# Side-chain changes in a minibinder against a Bacillaceae N-acetyltransferase domain-containing protein

The target is an N-acetyltransferase domain-containing protein from Bacillaceae.

Target sequence: MLNIVPASNYDATTVETFFGDHWTSQTNRHELLTHGRFIEINGDRKGFYAIVPKEKGIGQLRTLYFTEQLQASLLLSLIDWIKDEAAENGYQQLMVFSHRLSTDTLFETWGFEKITGKPPISVDKPSEEGEWWMTSVTSSTNVDKTP

Starting binder sequence: EDIIKEIIKILKKIFKKYGIDYFEDIDEDDEEFSLEDIFEELKELGKDKEGQPALDELLEALKKLKKEHPEYKEIILKLIAMLIILDNNIIFPP

Predicted starting complex, target first:
Amino acid sequence: MLNIVPASNYDATTVETFFGDHWTSQTNRHELLTHGRFIEINGDRKGFYAIVPKEKGIGQLRTLYFTEQLQASLLLSLIDWIKDEAAENGYQQLMVFSHRLSTDTLFETWGFEKITGKPPISVDKPSEEGEWWMTSVTSSTNVDKTP
Amino acid sequence: EDIIKEIIKILKKIFKKYGIDYFEDIDEDDEEFSLEDIFEELKELGKDKEGQPALDELLEALKKLKKEHPEYKEIILKLIAMLIILDNNIIFPP
Repeated sequence: MLNIVPASNYDATTVETFFGDHWTSQTNRHELLTHGRFIEINGDRKGFYAIVPKEKGIGQLRTLYFTEQLQASLLLSLIDWIKDEAAENGYQQLMVFSHRLSTDTLFETWGFEKITGKPPISVDKPSEEGEWWMTSVTSSTNVDKTP
Repeated sequence: EDIIKEIIKILKKIFKKYGIDYFEDIDEDDEEFSLEDIFEELKELGKDKEGQPALDELLEALKKLKKEHPEYKEIILKLIAMLIILDNNIIFPP
């Protein structure tokens, strides 16, 4: 069964081993150790994300990583778990950067909307071309909207 | 079933364009062929750098197919999610 487990429950070495060669390319690794979450299926770590606190009740979703063993259907429903957790932790909105067609599609499917103009908070722009996306969070999914 | 056959036709067309014959032997008839079988074939392609442009073009075709066939949205989104998982450069910058 799917469980979302704080990365802080594990030693830093566990987090590093999960990412393997990708770990050295991460910036602000302390944020991942502090705010990271593992996506666990039947006790096995299959994915990861972090919600990093920012200004104005915004959480930045970053370092979204899915292993080959994560079922695609779970990926599609994962946003409900992420939004519920964010709302329970007091966030009003989630913000994410997307620089790939695949993640543009994912975030659109998850109900995020592209930010036109300046983001509402100051963020460092990644070196790759892309756009910021944002969604509001509630204790339940967005019931009256279609993508 | 019918949508899986359509997806296989799209895969074959794209892969033929890039000189890739991974799906050439697959019978389009819908006996036991499933989305999982498509995923296993795509895994092998994802290991090959020469397959990356075909995967990107497939994603574009799947987005178009989703728009044209909203009744099959969930199946098409599953394939898109599989492609997202195969993208080994997945880690979002901050």

All structures and binding effects are computed predictions, and none has been tested experimentally.

## Binder helices 3 and 4

Changing Ile85 to Ala in helix 4 lowers predicted affinity relative to the starting sequence. The isoleucine rests against target Ala72 and Leu75, whereas the mutant cannot be placed reliably on the target. A methyl group is probably too small to cover this hydrophobic patch, and Ile85 stays.

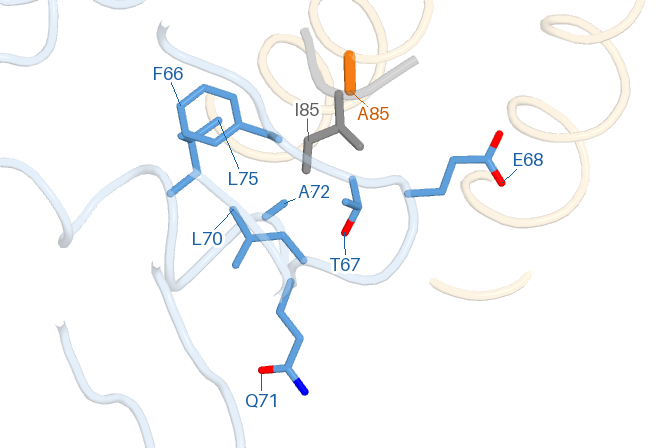
Ile85 to Ala, overlaid on the earlier pose, with the old side chain gray, the new one orange, and target residues including Phe66, Ala72 and Leu75 blue. These views use one predicted model apiece and draw its polar contacts as dashes; the description keeps to bonds found in a majority of the models.

Carrying Lys63 to Tyr and Lys66 to Asn in helix 3, the binder is predicted to bind worse. Lys63 lies against target Thr105, while Lys66 has no stable partner. The mutant gives no dependable binding geometry, so neither change can be singled out, and both are dropped.

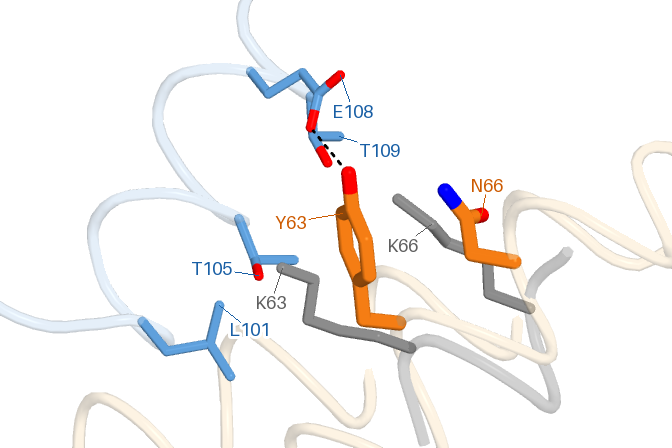
Lys63 to Tyr and Lys66 to Asn, with target Leu101, Thr105, Glu108 and Thr109.

For Asp87 to Tyr in helix 4, the prediction is reduced binding. Asp87 forms a salt bridge with target Arg100, which a neutral ring cannot reproduce. Losing that charge pair may explain why the mutant's placement becomes uncertain, and the aspartate is retained.

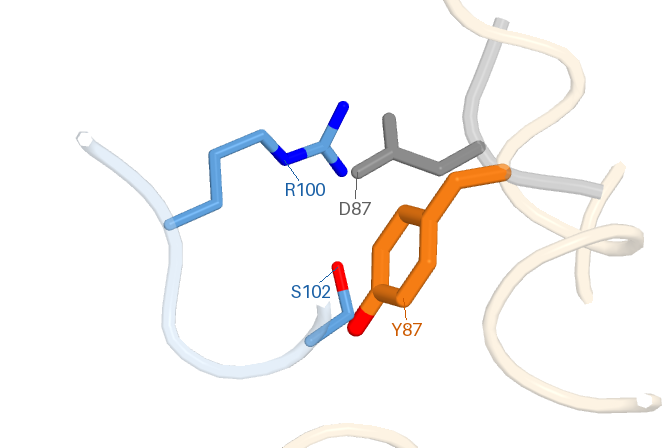
Asp87 to Tyr, with target Arg100 and Ser102.

## The binder's C-terminal loop

The Ile91 to Asn mutant registers a rise in predicted affinity. Ile91 sits among target Phe19, His22, Thr63 and Tyr65, but Asn91 lies against target Arg100, a plausible neighbor for a polar amide. Binder Asn89 leaves that arginine, Ile85 reaches target Phe66, and Asn88 meets target Tyr65 and hydrogen-bonds to the Phe66 backbone. The benefit may come from this broader rearrangement. The mutant becomes the parent sequence, on which further changes are made.

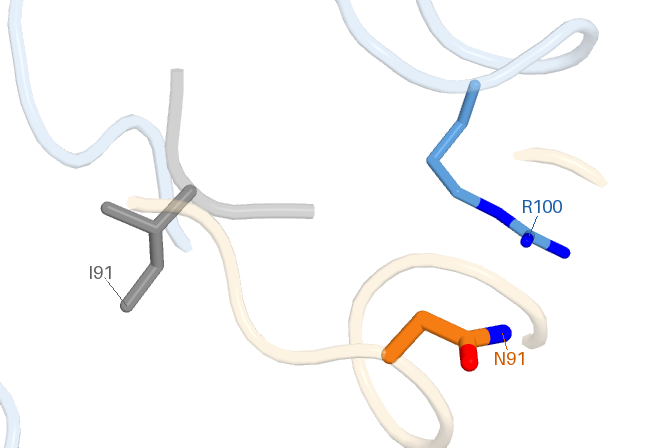
Ile91 to Asn beside target Arg100, with the old binder overlaid on the new pose.

What Phe92 to Pro produces in the model is tighter binding. Phe92 touches target Phe19, His22, Gln26 and Tyr65, of which proline keeps His22 and Tyr65. The backbone of binder Asn89 gains a hydrogen bond to His22, while binder Met82 parts from target Ala72. Proline's restricted backbone may hold the loop in a shape that outweighs the lost surface, and the change is carried forward.

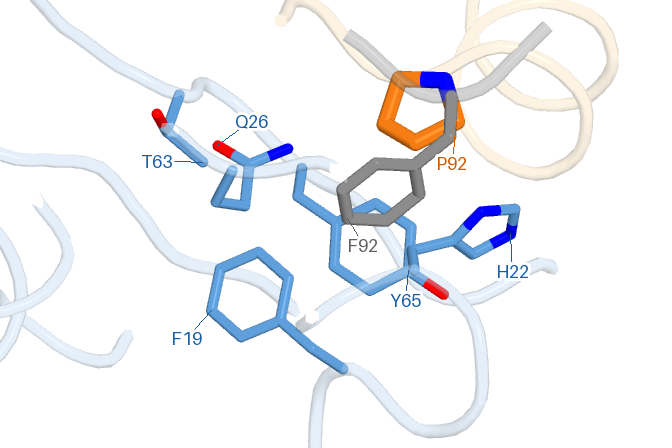
Phe92 to Pro, with target Phe19, His22, Gln26 and Tyr65.

## The hydrophobic face of the helices

With Ile84 to His in helix 4, the binder is expected to hold the target far more loosely. Ile84 nestles against target Leu75, Ser102 and Leu106. Histidine keeps both leucines and trades Ser102 for target Phe66 and Thr103, and binder Leu77, Ile80 and Pro94 also gain contacts. The cost of burying a polar ring among hydrophobic groups probably exceeds these gains, so Ile84 stays.

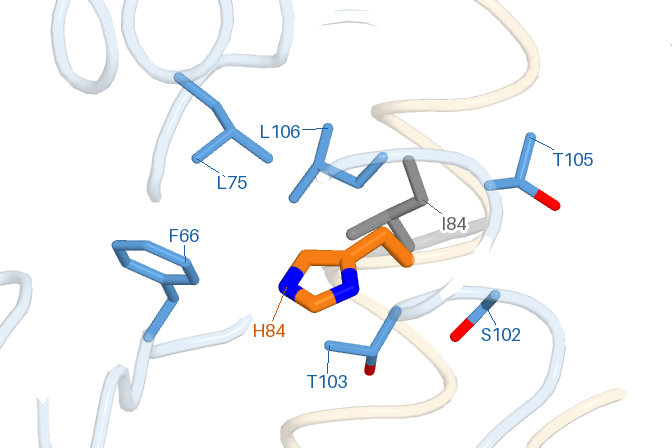
Ile84 to His, with target Phe66, Leu75, Ser102, Thr103 and Leu106.

Changing Leu59 to Tyr in helix 3 brings a decline in predicted affinity from the parent sequence. Both side chains meet target Leu101, Ser102 and Thr105, but neighboring binder Glu60 loses touch with Leu101. The larger ring may disturb the fit without reaching anything new, and it is not kept.

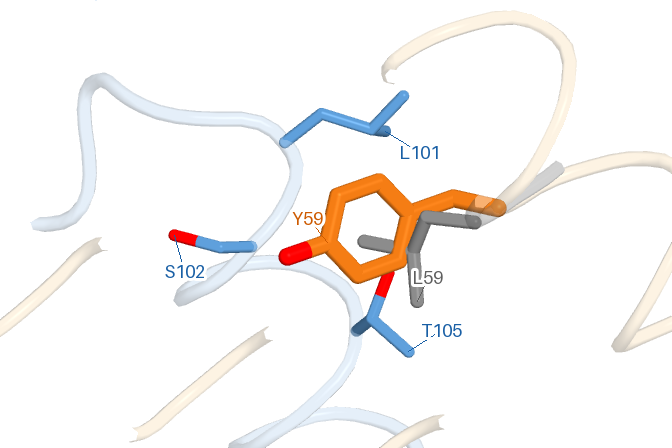
Leu59 to Tyr, with target Leu101, Ser102 and Thr105.

Carrying Leu77 to Tyr in helix 4, the binder is predicted to bind much like the parent sequence. Leucine only grazes target Leu76, whereas tyrosine settles against Leu76 and Thr109. Extra contact at this apparently peripheral site seems to add little, and Leu77 remains.

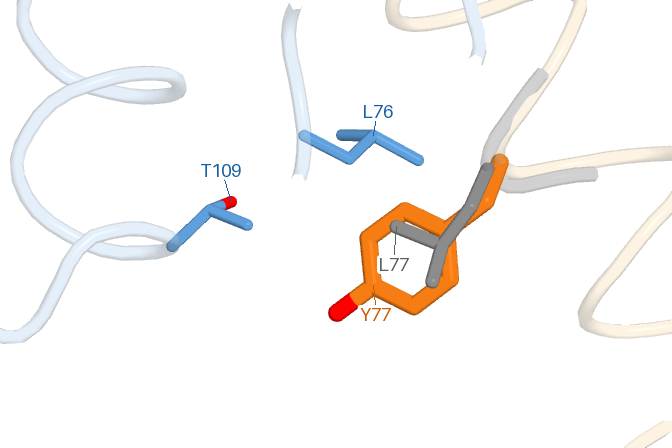
Leu77 to Tyr, with target Leu76 and Thr109.

The computed verdict on Ile84 to Glu with Ile85 to Phe is greatly reduced binding. In the parent sequence, these isoleucines together cover target Phe66, Leu70, Ala72, Leu75, Ser102 and Leu106. The mutant has no well-defined bound position and is discarded. A buried charge at 84, crowding at 85, or both could be responsible.

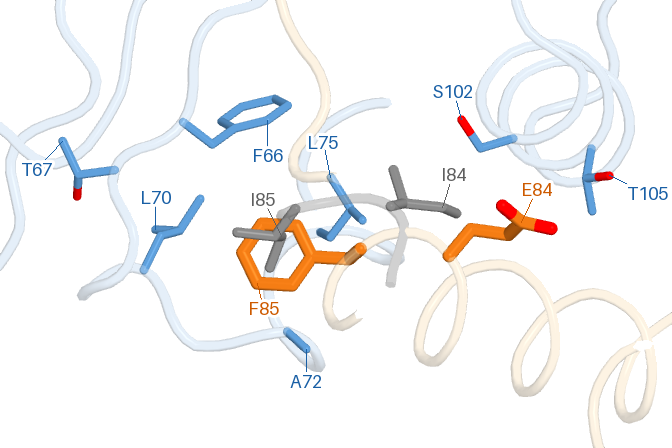
Ile84 to Glu and Ile85 to Phe, with target Phe66, Leu70, Ala72, Leu75 and Ser102.

## Helix 4 and its junction with the loop

Asn89 to Lys with Ile90 to Arg, at the end of helix 4, sends predicted affinity down. Asn89 hydrogen-bonds to target His22, Tyr65 and the Phe66 backbone, whereas Lys89 simply leans on target Glu68. Either residue at 90 only brushes His22. The lost hydrogen bonds are a likely cause, although the changes are not tested separately, and neither is kept.

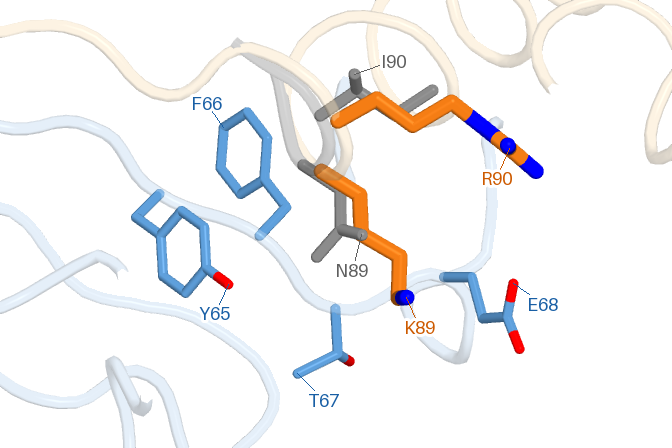
Asn89 to Lys and Ile90 to Arg, with target Tyr65, Phe66 and Glu68.

Together, Ile85 to Leu and Asn91 to Gly produce weaker modeled binding. Leucine meets the same target residues as isoleucine, but glycine only skims His22 and Arg100, where Asn91 rested against the arginine. Binder Asn88 loses its hydrogen bond to the target Leu64 backbone, and Asn89 loses those to His22 and the Phe66 backbone. A more flexible loop or altered branching at 85 could unsettle this network, and the parent sequence stands.

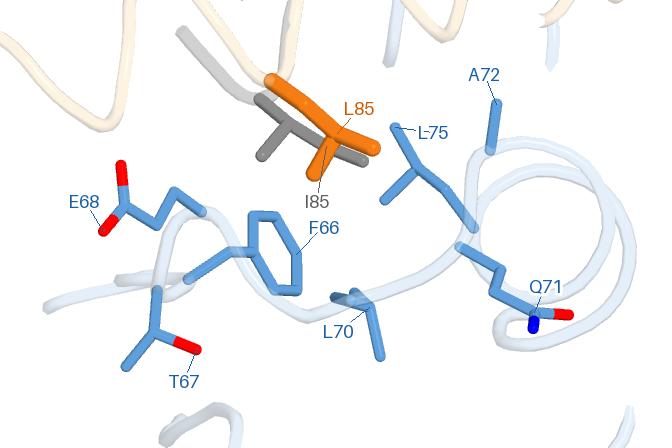
Ile85 to Leu, with target Phe66, Leu70, Ala72 and Leu75.

With Ala81 to Val and Ile84 to Phe, the binder is predicted to attach more loosely. Both keep their earlier partners, with Val81 adding target Leu76 and Trp110, and Phe84 adding target Phe66 and Thr103. Binder Leu77 and Ile80 also gain contacts, but Leu59 leaves target Thr105 and Asn88 no longer rests on Phe66. The combined bulk may shift how the helices sit, and the pair is dropped.

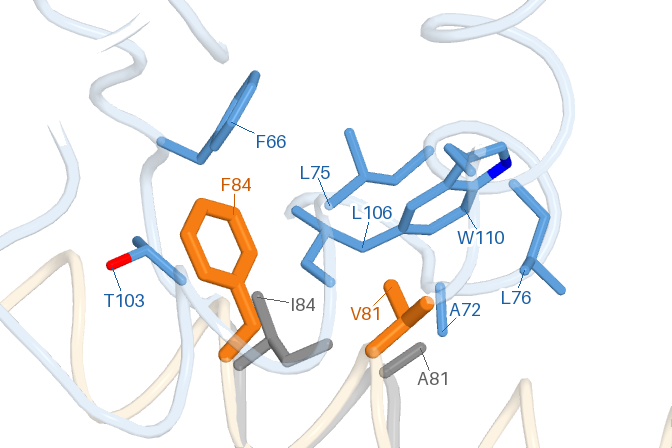
Ala81 to Val and Ile84 to Phe, with target Phe66, Leu75, Leu76, Leu106 and Trp110.

Changing Leu86 to Val and Ile90 to Asn in helix 4 improves predicted affinity over the parent sequence. Before and after, position 86 has no consistent target contact and position 90 scarcely reaches target His22. Elsewhere, binder Gln52 gains a hydrogen bond to target Arg100, and Asn88 leaves target Tyr65. Contacts at the changed positions do not explain the gain. Both changes are carried forward.

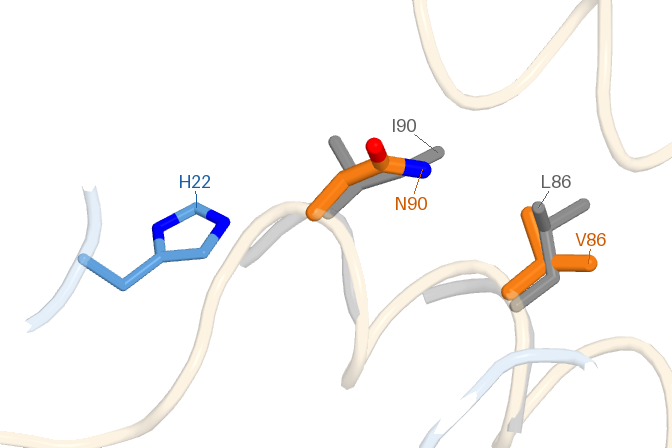
Leu86 to Val and Ile90 to Asn, with target His22.

Carrying Asn88 to Leu in helix 4 and Pro93 to Ala in the loop, the binder is predicted to bind better. Position 88 gives up hydrogen bonds to the target backbone at Leu64 and Phe66, and the leucine lies against Phe66 and Thr103. Position 93 exchanges a backbone hydrogen bond to target Gln26 for contact with Thr63 and Leu64. Binder Ala93 and Pro94 now pair backbone to backbone with target Leu64 and Thr63, respectively, and Pro94 reaches target His99.

Unlike proline, alanine has a backbone NH, which may permit this strand-like pairing, while leucine plausibly suits the aromatic Phe66. Their contributions cannot be separated, and both enter the parent sequence.

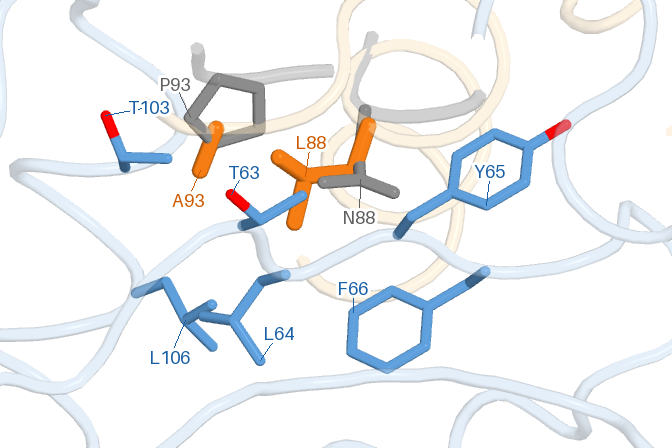
Asn88 to Leu and Pro93 to Ala, with target Thr63, Leu64, Phe66 and Thr103.

## The target's Leu76 patch and the binder's tail

For Leu77 to Gln, the prediction is reduced binding. Leucine lightly touches target Leu76 and Thr109. Glutamine sits more firmly on Leu76, but binder Ala81 loses that contact, even as Leu88 and Pro94 gain target Leu64 and Phe97, respectively. Since tyrosine is tolerated here in an earlier parent sequence, the position may favor nonpolar surface over a particular size. Leu77 stays.

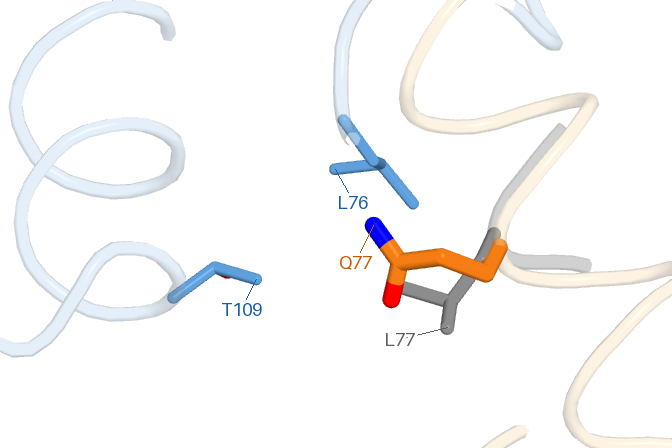
Leu77 to Gln, with target Leu76 and Thr109.

The Pro94 to Asn mutant, altered at the C-terminus, registers a fall in predicted affinity. Proline lies against target His99 and Pro126 and pairs with the Thr63 backbone. Asparagine replaces these contacts with a backbone hydrogen bond to target Arg62, and binder Ala93 loses Thr63. The ring probably helps seat the tail, and it is retained.

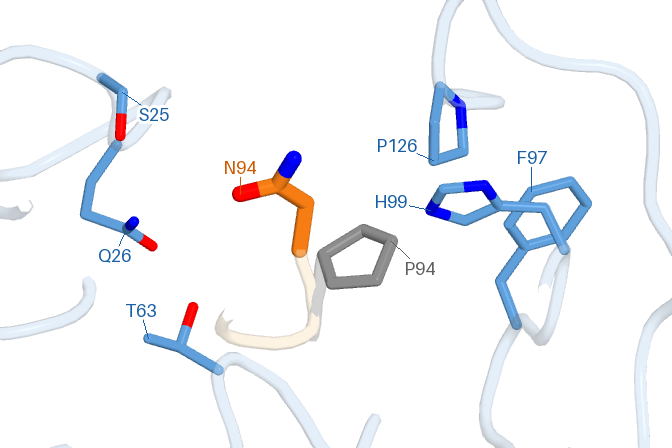
Pro94 to Asn, with target Thr63, Phe97, His99 and Pro126.

Ala81 to Leu in helix 4 leaves modeled binding essentially unaltered. Both residues contact target Ala72, Leu75 and Leu76. Binder Lys63 gains a hydrogen bond to target Thr105, Ile84 reaches the same threonine, and Leu77 settles onto Leu76, all without evident benefit. Position 81 thus appears to have room for a larger aliphatic group, so size there alone is unlikely to explain the earlier Val81 and Phe84 result. Ala81 remains.

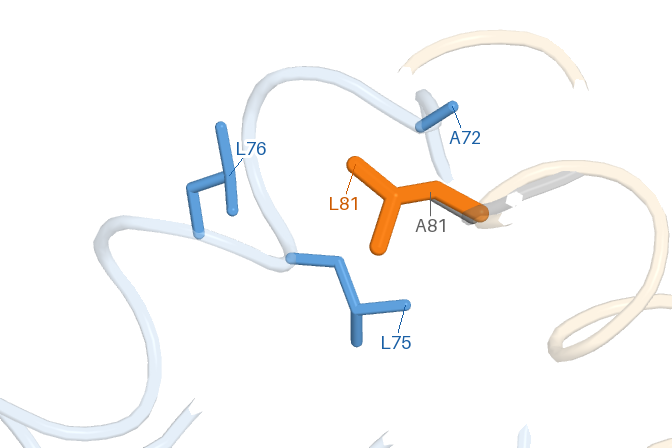
Ala81 to Leu, with target Ala72, Leu75 and Leu76.

## The interface as a whole

The best design combines Leu86 to Val, Asn88 to Leu, Ile90 to Asn, Ile91 to Asn, Phe92 to Pro and Pro93 to Ala. It is predicted to bind far better than the starting sequence, and its interface is modeled with confidence.

Final binder sequence: EDIIKEIIKILKKIFKKYGIDYFEDIDEDDEEFSLEDIFEELKELGKDKEGQPALDELLEALKKLKKEHPEYKEIILKLIAMLIIVDLNNNPAP

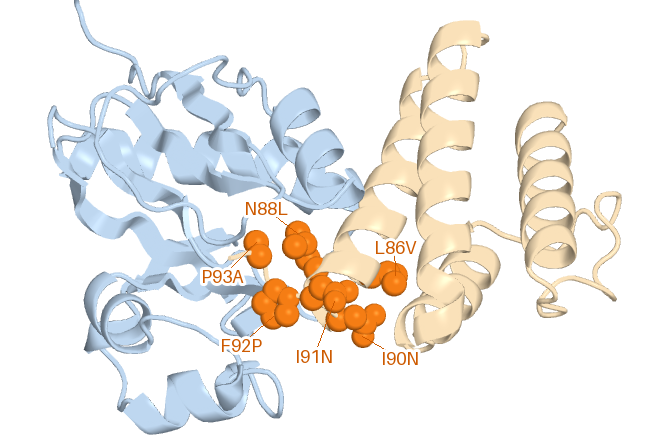
The final complex, with the target pale blue, the binder pale orange, and side chains that differ from the start as orange spheres.

On the binder's helices, the predictions favor aliphatic side chains: Ile84 and Ile85 on the patch around target Leu75, and Leu59 against target Leu101, Ser102 and Thr105. Leu88, against target Phe66, is favored in combination with Ala93. Polar residues border this core, with binder Asp87, Gln52 and Asn91 around target Arg100, and Asn89 hydrogen-bonded to target His22 and Phe66. In the tail, the models favor compact residues, with Pro92 on target His22 and Tyr65, and Ala93 and Pro94 paired with the target backbone.

The predictions argue against polar residues at 84, trimming Ile85 to alanine, tyrosine at 59 or 87, glutamine at 77, and changes that disrupt the hydrogen bonds of Asn89 or Pro94. Added bulk at 77 or 81 can be tolerated, but the extra contact brings no predicted gain.